# Fitting a minibinder to a hydrogenase maturation protease

The hydrogenase maturation protease from Gammaproteobacteria poses a mixed chemical problem. The site in question combines the edge of a β-strand with a patch of leucine and phenylalanine side chains, bordered by polar and charged groups. A binder, here one of 70 residues, has to meet these different surfaces with a single fold.

Target sequence: MRVIGVGSPFGADRAGWLAIEHLQGCQLEDCELVKLDRPGSGLLNYLRDADQVVLIDALKSAGRAGEVSQISREALAQCHELTSSHGFGVSEALALADQLGELPPQVSLLGIHVGDDQNGPPSLDVVSLEQQLQILLTGK

Starting binder: SAAVEALRRKVREGQRRYYEPRRARRPGRGDVTIVELSPEERAAAEAFDRELLAEFHLLLRQQEEERQRQ

The predicted pose of the binder on its target:
């Protein structure tokens, strides 16, 4: 399994990286951990050669800060402002990979809710994160 | 199709030029790869991505037009 924290080193956009940093301490087996800094189309390089890819990114929503939710590709495609910056983001990368036949067999997106303060330090509910990852690992 | 293959080639060019040479890994508790770009490299990569996205959207529009023809 490859788990990818998408974000940047600044503000609430660090949320996906915080998730990776937490998972590094968990010593997961057969799990490749990746942090990407605003990867754009470079994300496609990390969708290849893996059976399961989990993307973790900040989610711009009214949910509880730090809570982790699974987001469908359809929901993400309908609202490009749900995750971090506009332009070439996760939604565009997944759509492009799909067009090219380069999506992994399993790809999932976890959003970390940023709450009201997008410029402050990010929050991460690690229990919420671990619960969502457990669901993905068990196929439930 | 030839249009999809052209798009694939452009994606690979961007990966070779802007992303693959700059990967870093940290041994230990697992591999962590961070792609870091200078401000100039990031601006160039972002400009490339805007062109790529425009080409992708053009392909999607052409495919939709083809589906609507009878």
């Amino acid at each position: 399994m490859r788990v990818i924290g998408v974000g940047s080193p600044f503000g609430a956009d660090r949320a996906g990286w915080l998730a990776i940093e937490h998972l590094q301490g968990c010593q997961l087996e057969d799990c490749e951990l990746v942090k990407l800094d605003r990867p754009g189309s470079g994300l496609l390089n990390y969708l290849r050669d893996a059976d399961q890819v989990v993307l973790i990114d900040a989610l711009k929503s009214a949910g509880r800060a730090g809570e982790v939710s699974q987001i469908s590709r359809e929901a993400l495609a309908q609202c490009h402002e749900l995750t971090s910056s506009h332009g070439f983001g996760v939604s565009e990368a997944l759509a492009l990979a799909d067009q090219l036949g380069e999506l992994p067999p399993q790809v999932s997106l976890l959003g970390i809710h940023v709450g009201d303060d997008q410029n402050g330090p990010p929050s991460l509910d690690v229990v919420s994160l671990e619960q969502q990852l457990q669901i993905l690992l068990t196929g439930k | 199709s030839a249009a999809v293959e052209a798009l694939r080639r452009k994606v690979r060019e961007g990966q070779r030029r802007y992303y693959e040479p700059r990967r870093a890994r940290r041994p230990g508790r697992g591999d962590v790869t961070i792609v870091e770009l200078s401000p100039e490299e990031r601006a160039a990569a972002e400009a490339f991505d805007r062109e790529l996205l425009a080409e992708f959207h053009l392909l999607l529009r052409q495919q939709e037009e083809e589906r609507q023809r009878q």

All structures and binding effects described here are computed by a model rather than measured. Each step mutates the best design so far, and its mutations are carried forward only if predicted binding improves. Mutated residues always belong to the binder.

## 1. Phe56 and Leu60

The first step puts valine in place of Phe56 and lysine in place of Leu60, both in the binder's second helix. Phe56 lies against target Ala95, Leu96 and Gln99, while Leu60 only grazes that glutamine. With these mutations, the binder is predicted to grip the target worse.

Val56 hardly reaches target Leu96 and Gln99, and Lys60 stays peripheral. Losing the ring's broad nonpolar surface is the likelier cause.

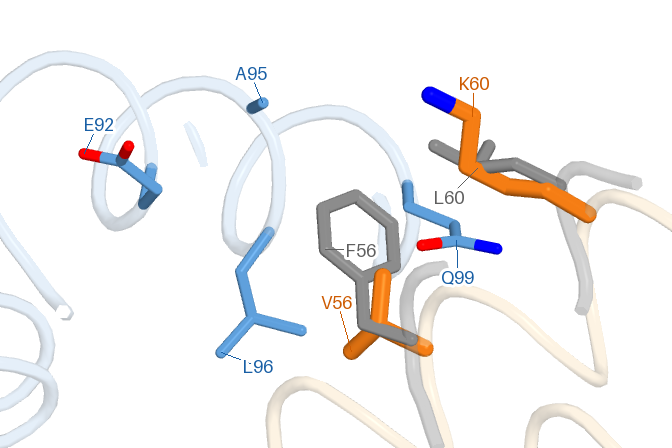
Valine in place of Phe56 and lysine in place of Leu60 near target Ala95, Leu96 and Gln99, with old side chains gray, new ones orange and target residues blue. Dashes in these pictures mark polar contacts in a single prediction; the text goes by what most predictions agree on, which may be fewer bonds.

## 2. Arg29 and Asp49

Tyrosine goes in place of Arg29, a loop residue that brushes target Gln24 and Gln27. Glutamate goes in place of Asp49, which hydrogen-bonds from the second helix to target Ser41 and touches target Phe88. The binder bearing this pair is predicted to underperform the best design so far.

Tyr29 finds no lasting partner, while Glu49 keeps the aspartate's contacts and adds target Gly40. These contacts do not clearly explain the decline.

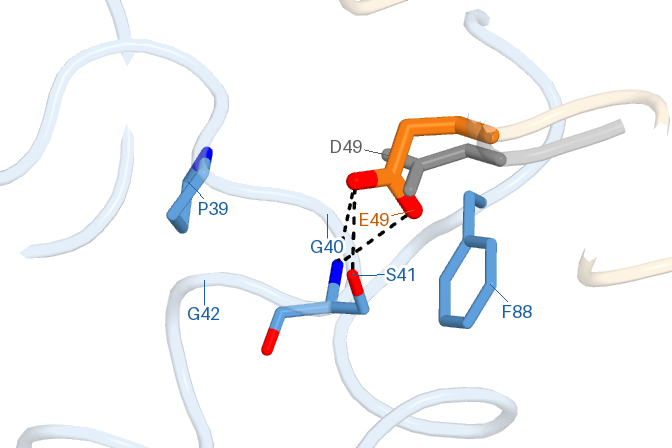
Glutamate in place of Asp49, with target Gly40, Ser41 and Phe88.

## 3. Arg8 and Phe56

This step puts tyrosine in place of Arg8 and arginine in place of Phe56. From the first helix, Arg8 hydrogen-bonds to the backbone of target Leu100 and forms a salt bridge with target Glu102; Phe56 covers target Ala95, Leu96 and Gln99. The mutations severely compromise predicted affinity.

Tyr8 touches both of the arginine's partners and hydrogen-bonds to the glutamate, but loses the salt bridge and backbone bond. Arg56 offers only a hydrogen bond to target Gln99. Lost charge pairing and lost nonpolar cover may both contribute.

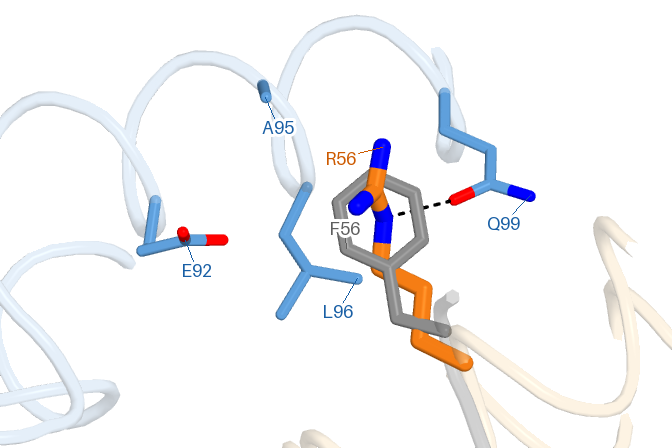
Arginine in place of Phe56, with target Glu92, Ala95, Leu96 and Gln99.

## 4. Val32 and Arg42

Alanine goes in place of Val32, a loop residue that touches target Gln24 and Lys35 and pairs its backbone with target Leu33. Methionine goes in place of Arg42, in the second helix, which bonds to the backbone of target Asp37 and Arg38 and forms a salt bridge with the former. Where these changes are made, computed affinity is preserved.

Ala32 loses the backbone bond but touches all the same partners, and Met42 simply rests against target Arg38. Relief from repulsion between the arginines may offset the lost polar bonds.

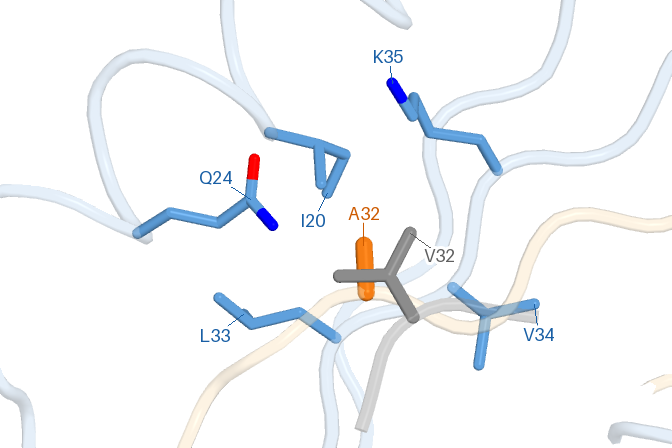
Alanine in place of Val32, with target Gln24, Leu33 and Lys35.

## 5. Arg8 and Thr33

Valine goes in place of Arg8, the partner of target Leu100 and Glu102, and glutamine in place of Thr33. This strand residue pairs its backbone with target Lys35 and touches target Tyr46. Predicted binding under these mutations is impaired.

Val8 keeps only nonpolar contact with target Leu100, and Gln33 has no persistent contact. Either loss could account for the result.

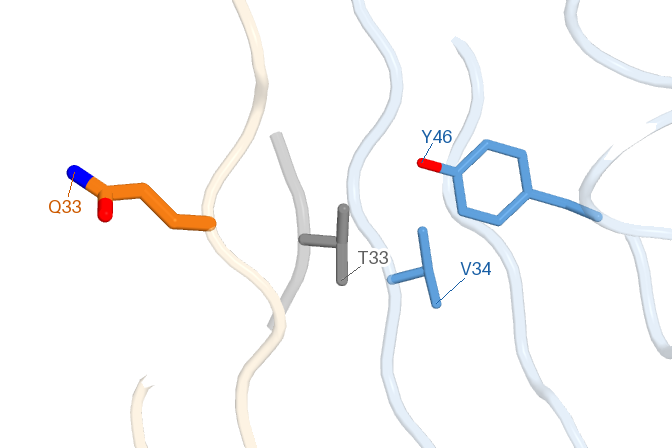
Glutamine in place of Thr33, with target Val34 and Tyr46.

## 6. Leu52 and Phe56

The second helix receives phenylalanine in place of Leu52, which touches target Phe88 and Leu96, and histidine in place of Phe56, which covers target Ala95, Leu96 and Gln99. With this pair, the binder is expected to grip the target far worse.

Both new rings keep those neighbors, and His56 adds a hydrogen bond to target Gln99, although binder Leu53 parts from target Glu92. Histidine may be too polar for the patch, or Phe52 too bulky.

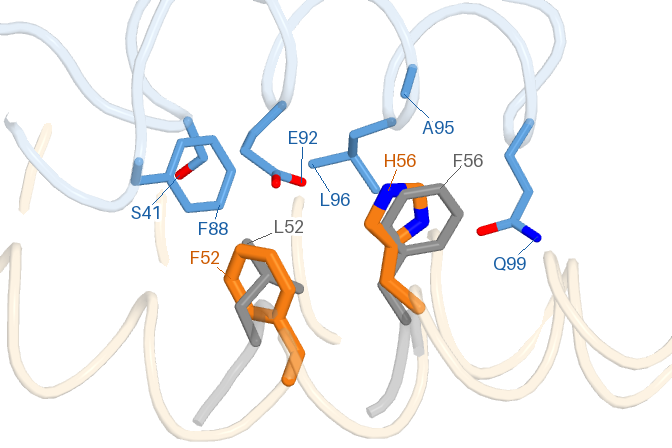
Phenylalanine in place of Leu52 and histidine in place of Phe56, with target Phe88, Leu96 and Gln99.

## 7. Tyr19 and Phe56

Serine goes in place of Tyr19, a loop residue that lies on target Pro39 and Gly42 and bonds to the proline's backbone. Tyrosine goes in place of Phe56, over target Ala95, Leu96 and Gln99. The binder bearing both falls below the best design so far in predicted binding.

Tyr56 retains the phenylalanine's contacts, whereas Ser19 merely skims target Gly42, Asn45 and Tyr46. The missing loop ring is a plausible cause, though the new hydroxyl at position 56 may also carry a cost.

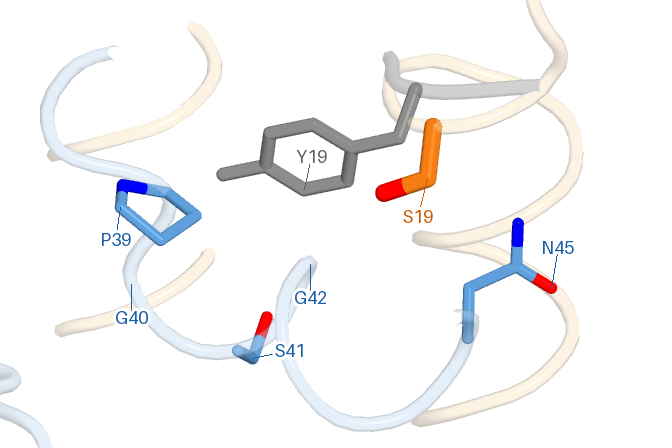
Serine in place of Tyr19, with target Pro39, Gly42 and Asn45.

## 8. Thr33 and Leu59

Methionine goes in place of Thr33, beside target Lys35 and Tyr46, and tyrosine in place of Leu59, which meets target Gln99 from the second helix. The mutations spare predicted affinity.

Met33 keeps the threonine's contacts and adds backbone pairing with target Leu33, and Tyr59 hydrogen-bonds to target Gln99. Binder Leu7, however, leaves target Leu96 and Leu100, so gains and losses may cancel.

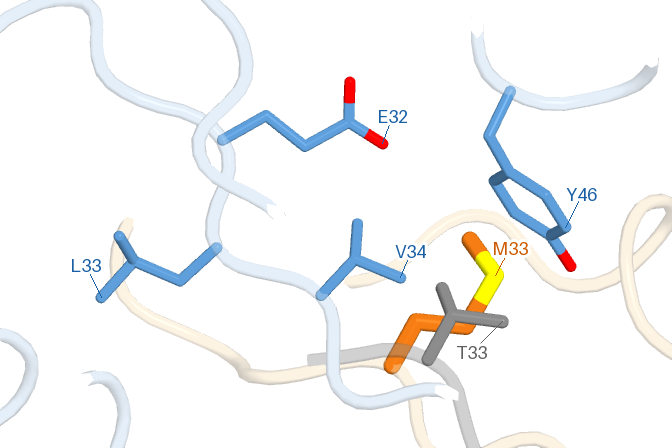
Methionine in place of Thr33, with target Leu33, Val34 and Tyr46.

## 9. Glu20 and Ile34

Aspartate goes in place of Glu20, a loop residue grazing target Asn45, and valine in place of Ile34, a strand residue against target Trp17 and Lys35. Where these side chains are shortened, modelled affinity holds about level.

Asp20 has no stable partner, and binder Val34 keeps the isoleucine's contacts. A smaller β-branched residue, well suited to a strand, seems sufficient.

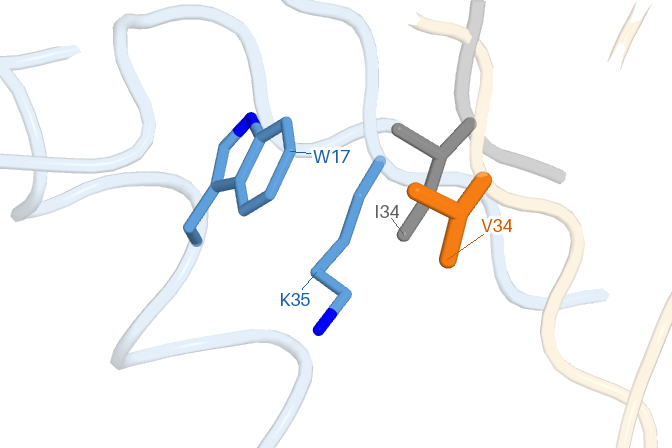
Valine in place of Ile34, with target Trp17 and Lys35.

## 10. Leu7 and Arg8

The first helix takes phenylalanine in place of Leu7, which touches target Leu96 and Leu100, and leucine in place of Arg8, which bonds to target Leu100 and Glu102. Predicted binding under this pair is greatly impaired.

Phe7 reaches only target Leu96, and Leu8 touches target Leu100 with no polar bonds. Binder Leu52 and Leu59 also lose contacts, suggesting a disturbance that spreads to the second helix.

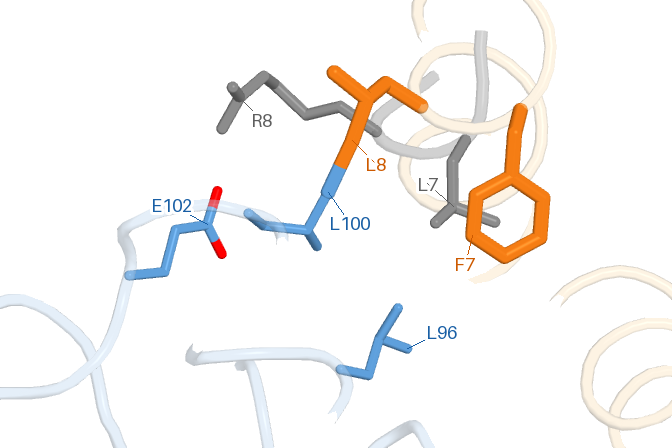
Phenylalanine in place of Leu7 and leucine in place of Arg8, with target Leu96, Leu100 and Glu102.

## 11. Tyr19 and Asp49

Phenylalanine goes in place of Tyr19, which bonds to target Pro39, and glutamate in place of Asp49, which bonds to target Ser41. With these mutations, the binder's predicted grip is weaker.

Phe19 keeps target Gly42 but loses the proline, while Glu49 again preserves the serine bonds. The missing hydroxyl may matter. Glutamate also accompanies the decline in step 2, so its extra length may fit poorly, though neither step isolates it.

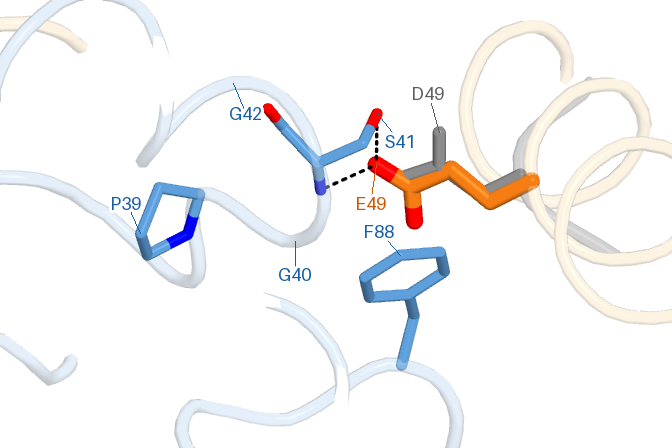
Glutamate in place of Asp49, with target Pro39, Ser41 and Phe88.

## 12. Val11 and Arg29

Alanine goes in place of Val11, which meets target Leu96 and Leu100 from the first helix, and proline in place of Arg29, loosely beside target Gln24 and Gln27. The binder bearing them is predicted to perform like the best design so far.

Ala11 scarcely reaches target Leu100 and Pro29 makes no lasting contact, but the backbone of binder Gly30 gains a bond to target Gln24. Either Val11 contributes little or the loop compensates.

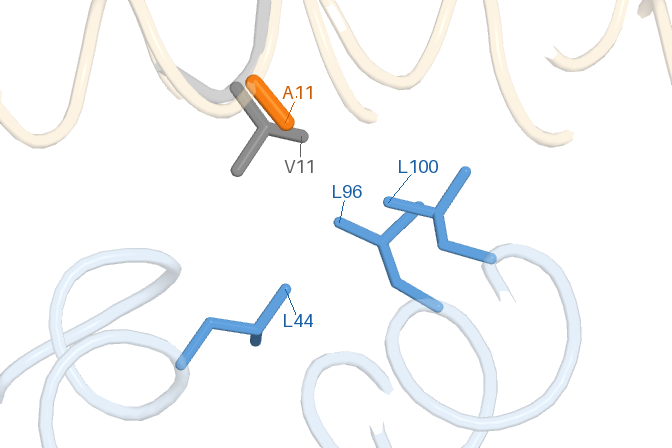
Alanine in place of Val11, with target Leu44, Leu96 and Leu100.

## 13. Glu20 and Thr33

Threonine goes in place of Glu20, at the fringe of target Asn45, and phenylalanine in place of Thr33, beside target Lys35 and Tyr46. The mutations leave computed affinity about the same.

Thr20 has no regular partner. Phe33 keeps the backbone pairing and lies against target Val34 and Tyr46. As with methionine, bulk seems acceptable while the strands stay paired.

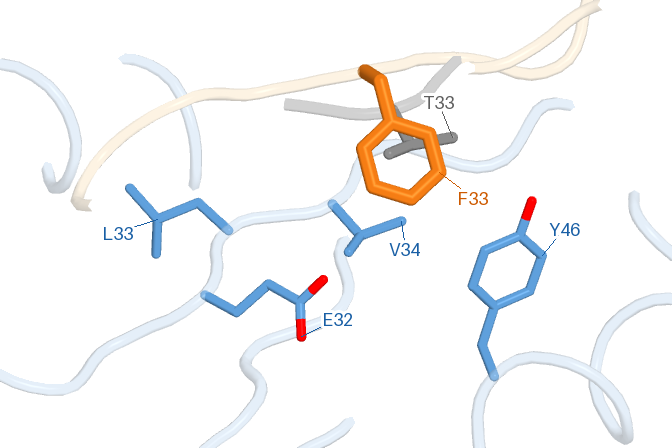
Phenylalanine in place of Thr33, with target Val34 and Tyr46.

## 14. Gln15 and Gly28

Leucine goes in place of Gln15, which touches target Asn45 from the first helix, and alanine in place of Gly28, a loop residue with no stable target contact. Where these changes are made, predicted affinity climbs, and both are carried forward.

Leu15 touches target Ser41 as well as Asn45, while Ala28 remains uninvolved. Leucine may cover this surface at a lower cost in shed water than an amide, and alanine may stiffen the loop. Their contributions cannot be separated.

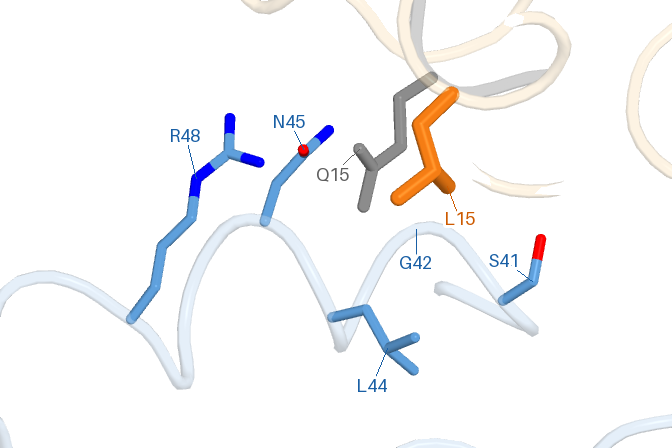
Leucine in place of Gln15, with target Ser41, Leu44 and Asn45.

## 15. Glu5 and Ile34

Aspartate goes in place of Glu5, a first-helix residue without a target partner, and valine in place of Ile34, which now only grazes target Lys35. Predicted binding under these mutations is improved, and both join the best design so far.

Asp5 stays out of the interface, while binder Val34 settles against target Trp17 and Lys35. Binder Pro21 and Arg22 gain contacts with target Asn45 and Tyr46, respectively. Better seating of strand and loop may help, but the same valine accompanies no gain in step 9, so any benefit from it seems to depend on context.

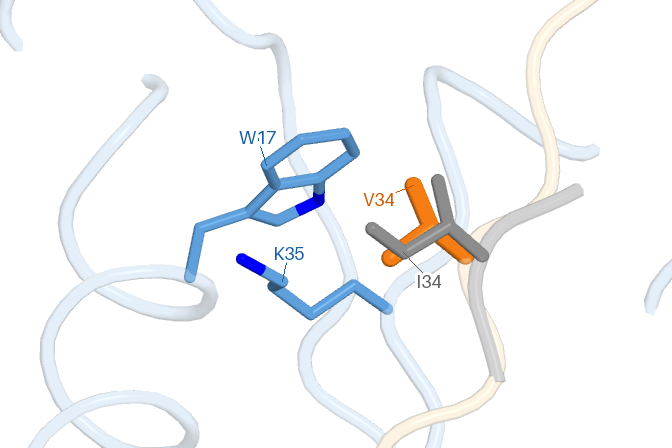
Valine in place of Ile34, beside target Trp17 and Lys35.

## 16. Arg17 and Ala44

Glutamate goes in place of Arg17 in the first helix, and proline in place of Ala44 in the second. Neither original residue engages the target. With this pair, the binder is predicted to grip about the same, so neither is kept.

The new residues also lie outside the interface, which probably explains the tolerance.

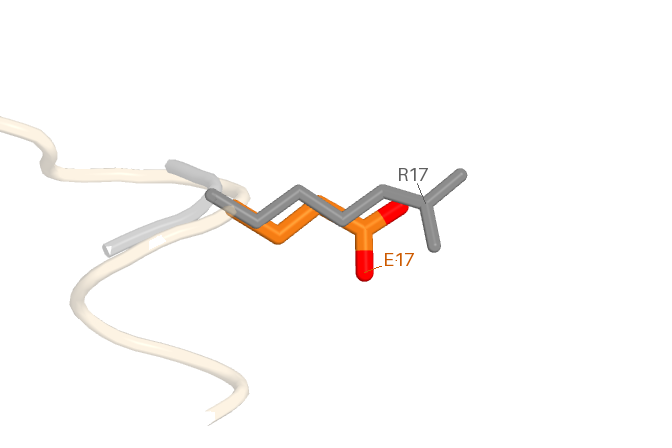
Glutamate in place of Arg17, with no target residue near enough to draw.

## 17. Gly30 and Phe56

Lysine goes in place of Gly30, whose loop backbone now bonds to target Gln24, and leucine in place of Phe56, over target Ala95, Leu96 and Gln99. The binder bearing these mutations is expected to underperform the best design so far.

Lys30 loses the backbone bond, and Leu56 touches target Glu92, Ala95 and Leu96 but not Gln99. The loop may need glycine's flexibility, or leucine may be an incomplete substitute for a flat ring.

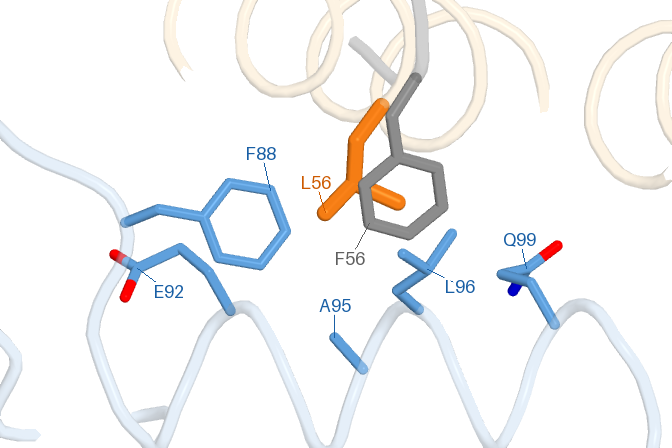
Leucine in place of Phe56, with target Glu92, Ala95, Leu96 and Gln99.

## The resulting design

The best design overall comes from step 15. It carries aspartate in place of Glu5, leucine in place of Gln15, alanine in place of Gly28 and valine in place of Ile34. It is predicted to bind better than the starting design, and its interface is modelled with confidence.

Final binder: SAAVDALRRKVREGLRRYYEPRRARRPARGDVTVVELSPEERAAAEAFDRELLAEFHLLLRQQEEERQRQ

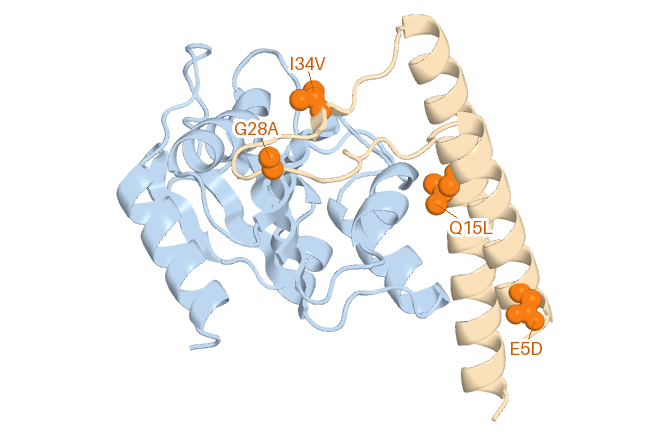
The whole final complex, with the target pale blue, the binder pale orange and side chains that differ from the start as orange spheres.

## What this target wants

Because the mutations come in pairs, preferences at single positions remain inferences. The predictions favor nonpolar cover over target Phe88, Leu96 and Leu100, supplied by binder Leu7, Leu52, Leu53 and Phe56. Every design that replaces Phe56 fares worse, whether the substitute is smaller, charged or a more polar ring.

Around that patch, they favor particular polar partners: binder Arg8 at the backbone of target Leu100, and the short Asp49 at target Ser41. The salt bridge from Arg8 is absent in the final model, so it may not be essential. Near target Gly42 and Asn45, they favor leucine at binder position 15 and tyrosine at 19.

Along the target's strand, they favor backbone pairing through binder positions 33 and 35, with valine at 34 against target Trp17. Position 33 tolerates large nonpolar side chains while that pairing survives. The changes to avoid are replacing binder Phe56, Arg8 or Tyr19, lengthening Asp49 and, possibly, crowding positions 7 and 52 with aromatic rings.